# A nanobody against a MerR family regulator

The surface covered by this binder was a patch of helices and connecting loops, mixing charged, polar and hydrophobic side chains, on a MerR family transcriptional regulator from Campylobacterales. The binder was a nanobody of 125 residues. All structures and binding effects described here were computed, and none came from measurement.

Target: MDELFDLQLVSKLRLCIGEVSDITEINQRKLRYWEEKGIITSSTTKCGGNKLFDYVNIKKVTLIKEYLEEGFTLQASVKKAETRLVSTIEVFDKLQKEKV

Starting nanobody: QVQLVESGGGSVQAGGSLRLSCAASGKGYLITAMGWFRQAPGKEREGVAALEDYDGSTYYADSVKGRFTVSLDNAKNTVYLQMNSLKPEDTALYYCAAGTEGPDDYLDPDEYNYWGQGTQVTVSA

Predicted structure:
């Protein structure tokens, strides 16, 4: 399983809100609300203007959904997700700086 | 699923105060917004006050600004409406509502998924 994962490639993946919605099963209206509140962050490409979400934000959506299903509030779920993502963020920041 | 129960309604003379409560139960963790709505006889249901759960932002109809205050007790999943300087035109059946989708207009009743049964507020001249 781990032999098929390419962290460099994963760090470069960008998905639009509709694709995030399909993968995470969180409807787009809720994802836009989370973005508006600063829970997740997108970027705009210079060529298209579409808002795109990177792997860290997509994983954050999945973690938040998981905690919500366990009965935590949105605020608590966000904090828990952020805590679990600290090491992933550090790895991806290193990959970005190393020439990708 | 969310259940909402209002309390605190009653009769008061103009200039008086009342405090409404709305307790949420069931899957209350799904709530992103809570609002108070009212319907006088022969009129459409209208937004009065609302509260955004994530950041605590509040929204008020112009007719109640400065007189009504909405607040939330997160520990009890209970929203309150403090109504001061009441006027006869505030007489209505007051409903608590909860939304799970992040409203675009917090005072629009169509943005809310769950509704209480209502509590009557009557303000005498």
């Amino acid at each position: 399983m781990d032999e098929l994962f390419d962290l460099q490639l994963v760090s470069k993946l960008r998905l639009c809100i509709g694709e995030v919605s399909d993968i995470t099963e969180i409807n787009q209206r809720k994802l836009r609300y989370w973005e508006e509140k600063g829970i997740i962050t997108s970027s705009t490409t210079k060529c298209g203007g579409n808002k795109l979400f990177d792997y860290v934000n997509i994983k954050k959506v999945t973690l938040i959904k998981e905690y919500l299903e366990e009965g935590f509030t949105l605020q608590a779920s966000v904090k828990k997700a952020e805590t679990r993502l600290v090491s992933t963020i550090e790895v991806f920041d290193k990959l970005q700086k190393e020439k990708v | 699923q969310v259940q909402l129960v209002e309390s605190g309604g009653g009769s008061v003379q103009a200039g008086g105060s009342l405090r409404l409560s709305c307790a949420a139960s069931g899957k209350g963790y799904l709530i992103t917004a809570m609002g108070w709505f009212r319907q006088a006889p022969g009129k459409e249901r209208e937004g009065v006050a609302a509260l955004e759960d994530y950041d605590g932002s509040t929204y008020y109809a112009d007719s109640v600004k400065g007189r009504f205050t909405v607040s939330l007790d997160n520990a009890k999943n209970t929203v309150y409406l403090q109504m001061n300087s009441l006027k006869p035109e505030d007489t209505a059946l007051y409903y608590c509502a909860a939304g799970t989708e992040g409203p675009d207009d917090y005072l629009d009743p169509d943005e809310y998924n769950y509704w209480g049964q209502g509590t009557q507020v009557t303000v005498s001249a």

Numbering runs sequentially along each chain, without an antibody numbering scheme. Every change was made to the binder, on whichever design was then the running best.

## Positions across the binding loops

The first variant combined Thr32Gln in CDR1, Tyr54Phe in CDR2 and Glu111Phe in CDR3. The starting design had no dependable pose, so the old residues had no assignable contacts. The variant was predicted to underperform the running best, and its own placement was also uncertain.

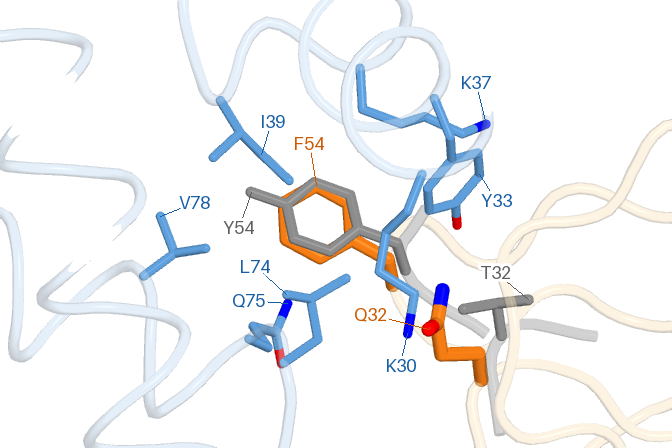
Tyr54Phe and Thr32Gln with target Lys30, Tyr33, Lys37 and Leu74, showing old side chains in gray, new ones in orange and target residues in blue. The close-ups each come from a single predicted structure, whose polar contacts are dashed; the text follows the consensus of the predictions, so the two can differ.

Thr32Ser, Asp55Tyr and Tyr106Leu altered one residue in each loop. What they did to predicted binding was weaken it. The change at 55 traded an acid for an aromatic ring, but no reliable pose showed whether that mattered.

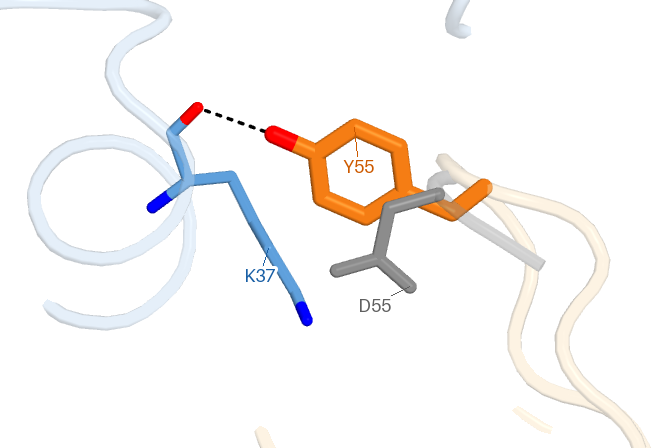
Asp55Tyr with target Lys37.

Asp55Tyr came next with Thr100Pro and Gly102Ser in CDR3, a set that tended to worsen modelled binding. Adding proline and removing glycine both restrict a backbone, yet the binder's position stayed unresolved.

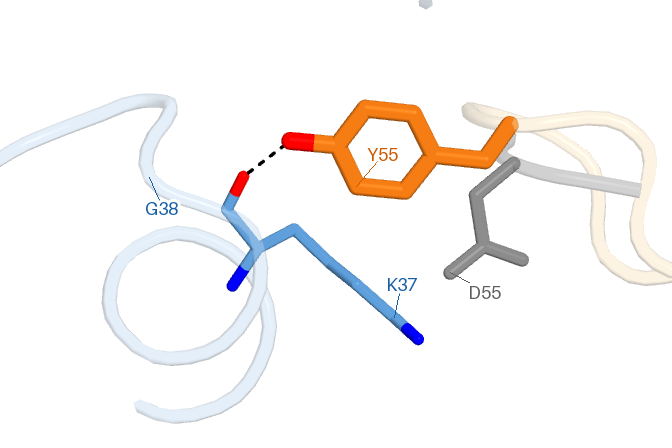
Asp55Tyr with target Lys37 and Gly38.

The Tyr54Phe, Glu101Asp and Gly102Phe variant removed a hydroxyl, shortened an acid and added a ring. It showed poorer predicted binding, again without a trustworthy interface.

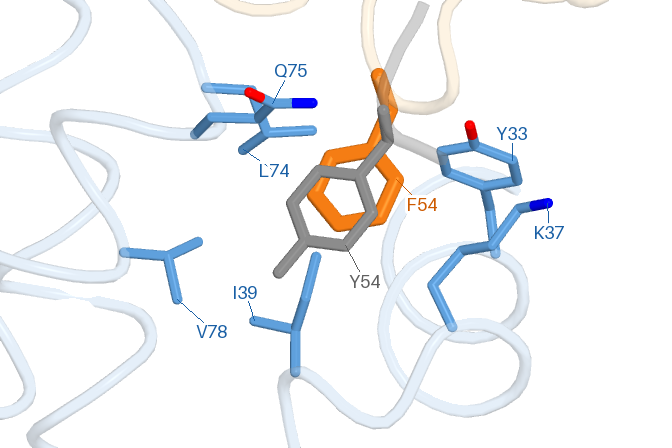
Tyr54Phe with target Tyr33, Lys37, Ile39 and Leu74.

## Position 52 and the neighbouring loops

Glu52Val replaced a CDR2 acid with a branched hydrophobic residue, alongside Tyr106His. Against the running best, the pair was computed to be weaker. No settled pose offered an explanation.

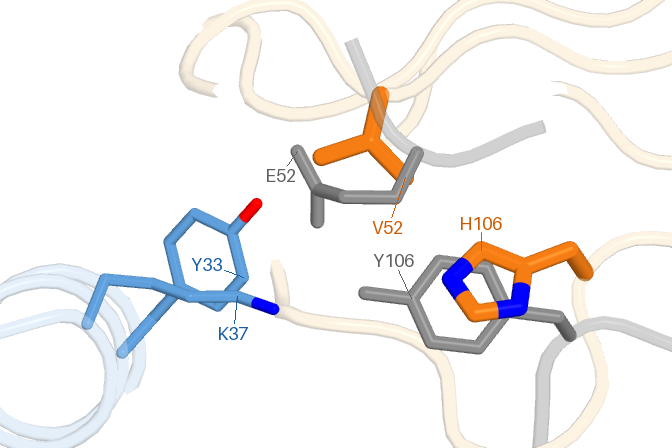
Glu52Val and Tyr106His with target Tyr33 and Lys37.

Thr32Tyr, Glu101Leu and Glu111Gln added bulk to CDR1 and removed negative charge from CDR3. This binder was predicted to underperform, and its contacts could not be read.

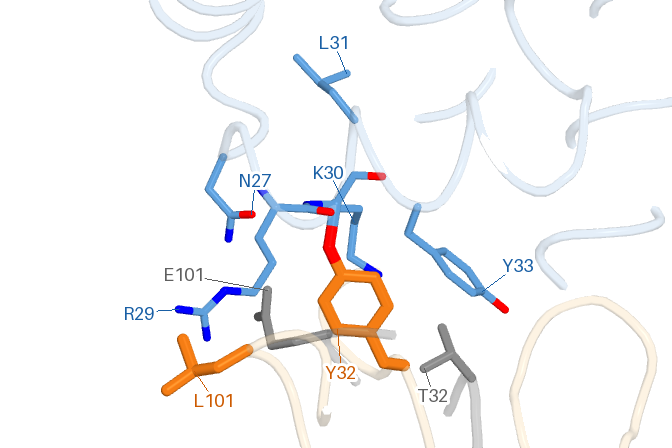
Thr32Tyr and Glu101Leu with target Asn27, Arg29, Lys30 and Tyr33.

Tyr29Trp enlarged a CDR1 ring, while Glu52Gln and Tyr106Gln introduced neutral amides. Their computed effect was to weaken binding, with the docking still in doubt.

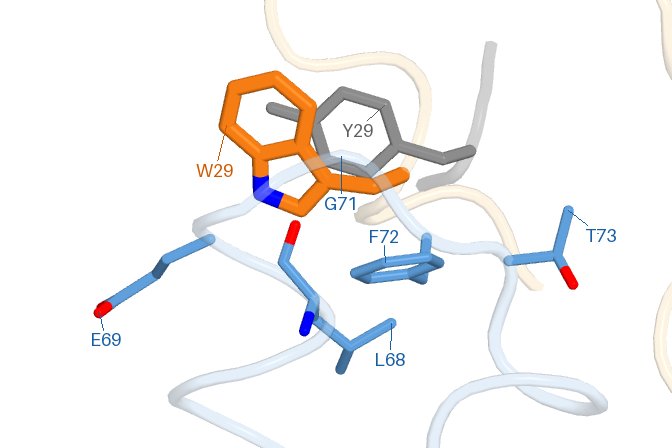
Tyr29Trp with target Leu68, Gly71, Phe72 and Thr73.

Glu101Tyr and Pro103Gln, both in CDR3, tended to worsen predicted binding. Lacking a credible pose, the loss could not be traced to either.

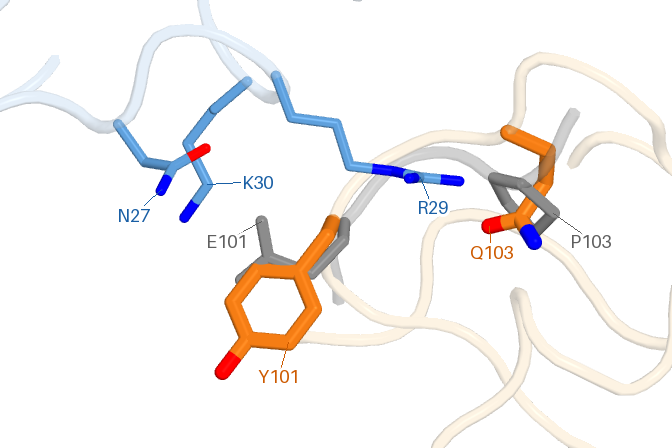
Glu101Tyr and Pro103Gln with target Asn27, Arg29 and Lys30.

The Tyr29Val and Asp104Glu variant shrank a CDR1 side chain and lengthened a CDR3 acid. It showed poorer modelled binding and no firm placement. The starting design remained the running best.

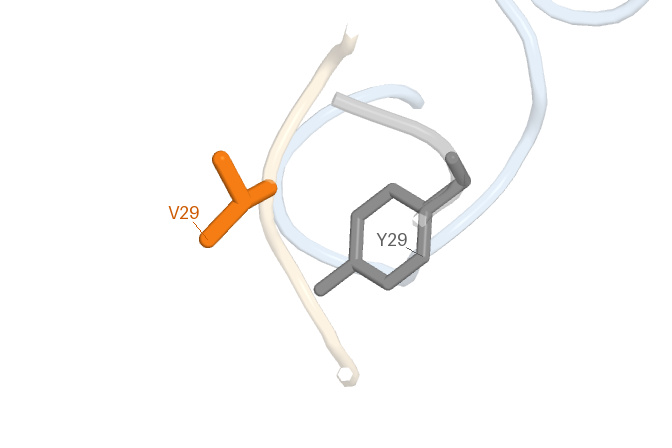
Tyr29Val, with the old binder laid onto the new pose and no target residue close enough to draw.

Glu52Asp shortened the CDR2 acid, which had no assignable partner, by one methylene. Against the running best, predicted binding was far stronger, and the change was carried forward. In a now well-defined pose, Asp52 hydrogen-bonded to and packed against target Tyr33, and formed a salt bridge with target Lys37. Since glutamate had the same charge, geometry was probably decisive: the shorter side chain could hold its carboxylate where both partners reached it.

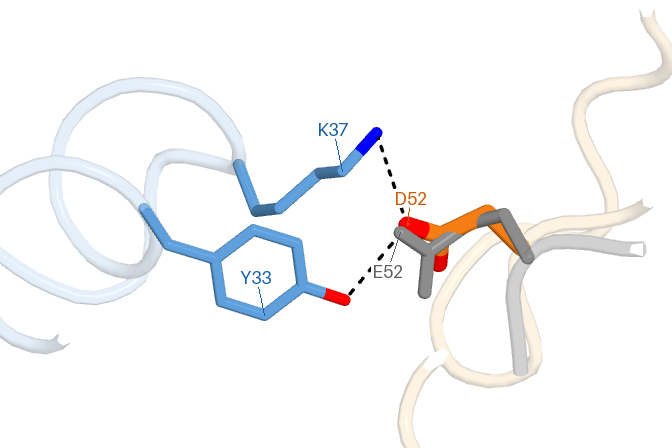
Glu52Asp with target Tyr33 and Lys37.

## The CDR1 side of the interface

Tyr29Ser, Leu30Trp and Thr100Asp were assessed together. Binder Tyr29 had rested on target Gly71 and Thr73, Leu30 had no lasting partner, and Thr100 had grazed target Lys30. The variant was predicted to outperform the running best and replaced it. Ser29 hydrogen-bonded to the backbone of target Leu68 and lay against Gly71. Trp30 spread over target Ile26, Lys30, Lys65 and Leu68, while the backbone of Asp100 bonded to target Lys30. Added packing and hydrogen bonds plausibly both helped, though no change could be credited alone.

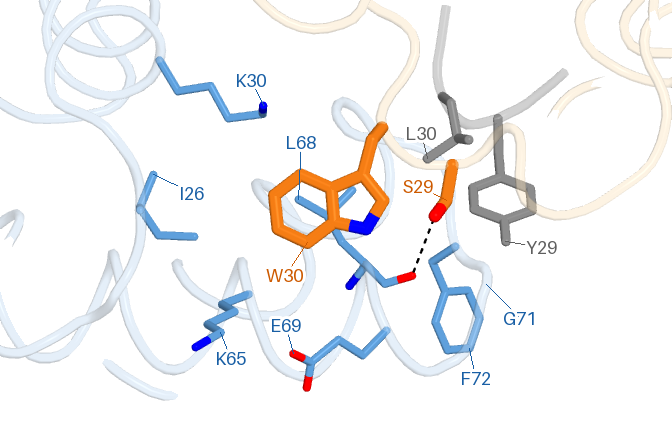
Tyr29Ser and Leu30Trp with target Ile26, Lys30, Lys65, Leu68 and Gly71.

Thr32Asp replaced a residue lying against target Tyr33, and Asp53Thr one with no regular contact. The pair strengthened predicted binding, and both were kept. Asp32 retained the Tyr33 packing and added a salt bridge to target Lys30, while Thr53 stayed unengaged. The backbones of binder Trp30 and Glu101 gained hydrogen bonds to target Lys30 and Arg29 respectively, and Glu101 lost one to target Asn27. The new charge pair was the likeliest contributor, but it was not isolated.

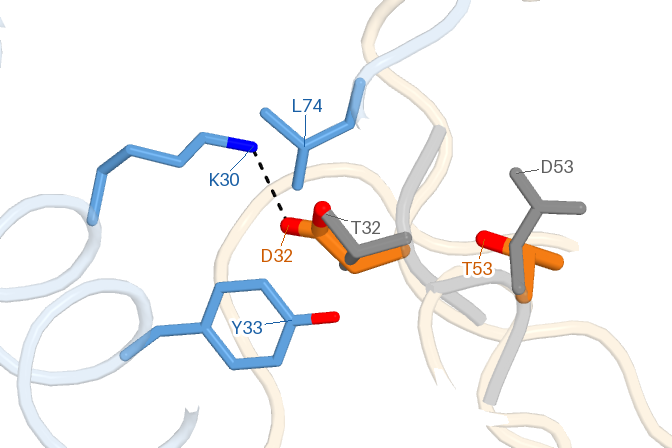
Thr32Asp and Asp53Thr with target Lys30, Tyr33 and Leu74.

Gly28Ile, Ser29Asn and Glu101Tyr followed. Gly28 had no consistent partner, Ser29 had bonded to the target's Leu68 backbone and touched Leu68 and Gly71, and Glu101 had its backbone bond to target Arg29. The set tended to improve modelled binding and became the running best. Ile28 made no steady contact, but Asn29 hydrogen-bonded to the backbones of target Leu68 and Phe72 and packed on Gly71 and Phe72. Tyr101 lay against target Asn27, Arg29 and Lys30.

These gains apparently outweighed the loss of binder Trp30's contact with target Lys65 and of the backbone bonds from binder positions 101 and 102 to target Arg29. Glu101Tyr had earlier been part of a losing pair, a reminder that a change is judged in its context.

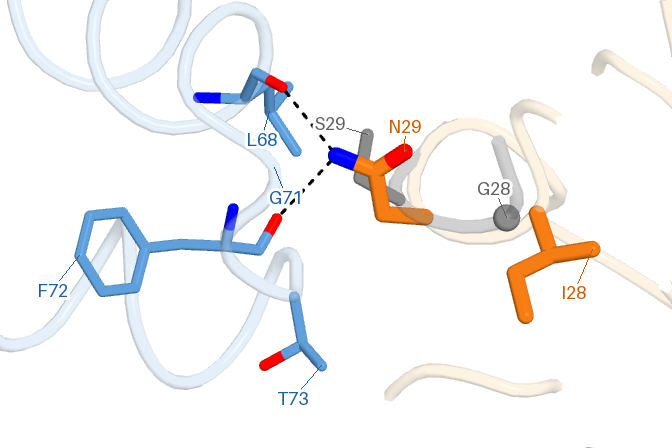
Ser29Asn and Gly28Ile with target Leu68, Gly71, Phe72 and Thr73.

## CDR3 and the loops beside it

Asp52Asn, Asp100Gly and Tyr101Arg altered the acid at target Tyr33 and Lys37, the residue whose backbone held target Lys30, and the ring against target Asn27, Arg29 and Lys30. The variant showed far poorer predicted binding and was dropped. Asn52 kept the Tyr33 hydrogen bond but lost the packing and salt bridge. Arg101 only brushed target Arg29 and Lys30. Gly100 kept its backbone bond, and binder Gly102 regained one to target Arg29. Removing acids and adding a cation probably suited this basic surface badly.

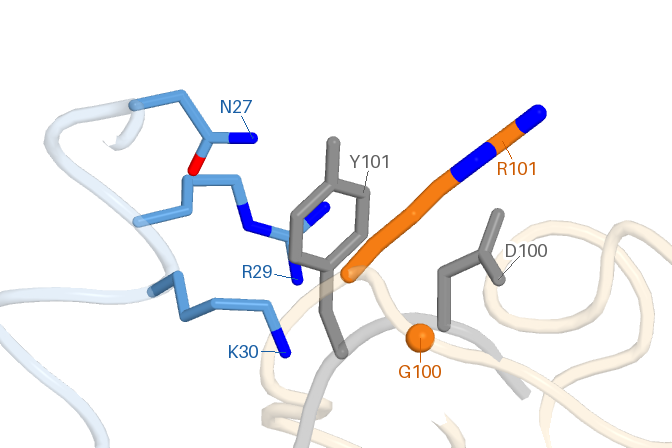
Tyr101Arg and Asp100Gly with target Asn27, Arg29 and Lys30.

Asp100Ser tested that backbone link to target Lys30 on its own. Against the running best, it was computed to be about equivalent, and Asp100 stayed. Serine made the same bond, suggesting that the main chain did the work here and the charge was dispensable.

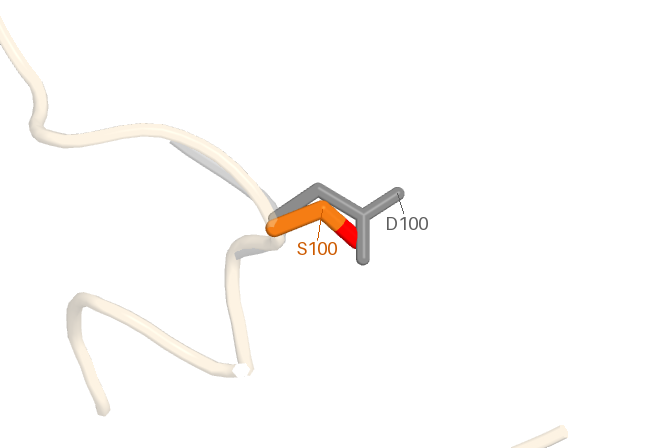
Asp100Ser, with no target residue close enough to draw.

Asp55Ser, Pro103Ile and Tyr106Gln were assessed next. Asp55 had packed against target Lys37 and formed a salt bridge with it, Pro103 had skimmed target Arg29, and Tyr106 had lightly met target Tyr33 and Lys37. The binder was predicted to underperform and was set aside. Ser55 scarcely reached Lys37, Ile103 grazed Tyr33, and Gln106 had no stable partner. Binder Tyr101 also lost its packing on target Lys30, although Gly102 gained a backbone bond to target Arg29. The missing salt bridge was a plausible cause, though not separable from the rest.

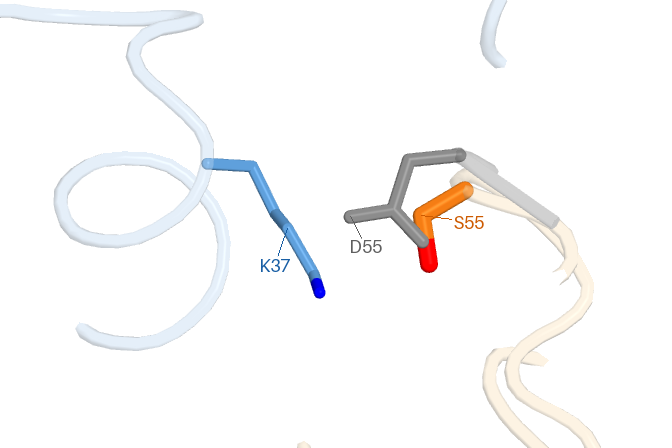
Asp55Ser with target Lys37.

Trp30Leu removed the ring covering target Ile26, Lys30 and Leu68, and Asp100Gln altered the other residue whose backbone bonded to that lysine. They left predicted binding about as it was and were not adopted. Both backbone bonds survived, and Leu30 still packed on target Leu68. The wider reach of tryptophan seemed unnecessary in this setting.

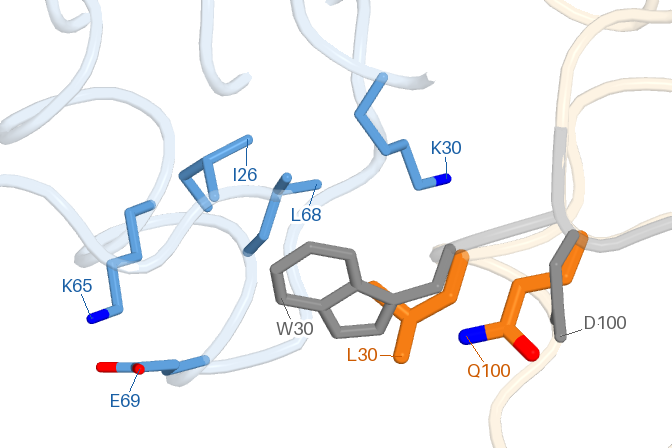
Trp30Leu and Asp100Gln with target Ile26, Lys30, Lys65 and Leu68.

Asn29Arg replaced the amide bonded to the target's Leu68 and Phe72 backbones, and Gly102Trp a residue in faint contact with target Arg29 and Tyr33. The pair tended to worsen modelled binding and was discarded. The binder's new arginine bonded to the target's Gly71 backbone instead and lay along Gly71, Phe72 and Thr73. Trp102 made a backbone bond to target Arg29 and packed on target Tyr33, Glu36 and Lys37. Binder Trp30 regained target Lys65, but Asp55 lost its packing on Lys37. Broader contact may not have repaid the loss of asparagine's bonds, although the contacts did not clearly explain the result.

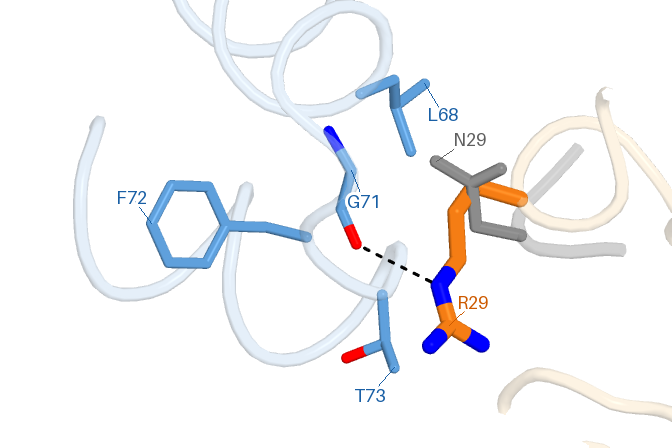
Asn29Arg with target Leu68, Gly71, Phe72 and Thr73.

Asp32Asn neutralized the acid paired with target Lys30, while Gly102Lys and Tyr106Ser replaced residues at the fringe of target Tyr33. The variant showed poorer predicted binding and was not kept. Asn32 still packed on Tyr33 but lost the salt bridge, and Ser106 made no lasting contact. Lys102 packed on Tyr33 and bonded through its backbone to target Arg29, but brought its positive charge near target Lys37. Lost attraction and added repulsion were both likely costs.

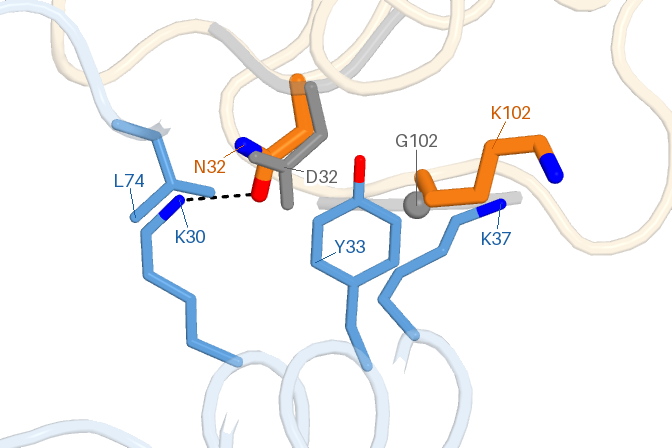
Asp32Asn and Gly102Lys with target Lys30, Tyr33, Lys37 and Leu74.

## The whole interface

The best design overall carried Gly28Ile, Tyr29Asn, Leu30Trp, Thr32Asp, Glu52Asp, Asp53Thr, Thr100Asp and Glu101Tyr. It had a confidently modelled interface and was predicted to bind far better than the start.

Final nanobody: QVQLVESGGGSVQAGGSLRLSCAASGKINWIDAMGWFRQAPGKEREGVAALDTYDGSTYYADSVKGRFTVSLDNAKNTVYLQMNSLKPEDTALYYCAAGDYGPDDYLDPDEYNYWGQGTQVTVSA

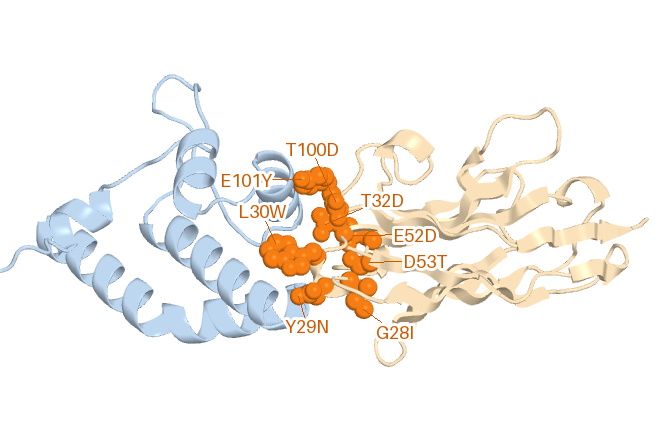
The final complex, with the target pale blue, the binder pale orange and side chains that differ from the start as orange spheres.

## What this target wants from a binder

The predictions favored acids facing the target's basic residues. The clearest case was a short acid, Asp52, at target Tyr33 and Lys37, the only gain traced to a single change. Binder Asp55 also paired with Lys37, Asp32 with target Lys30, and Glu111 with target Arg29.

Around these charges, the models favored an amide at binder position 29 to meet the target's Leu68 and Phe72 backbones, a hydrophobic residue at 30 against Leu68, and a ring at 101 over target Asn27, Arg29 and Lys30. The unchanged binder Tyr54 packed on target Lys37, Ile39, Leu74 and Gln75, with a backbone bond to Gln75. Position 100 worked through its backbone and accepted aspartate, serine or glutamine.

The predictions argued against lengthening the acid at 52 and, on evidence from combined changes, against neutralizing 32, 52 or 55, or placing arginine or lysine at binder positions 29, 101 or 102.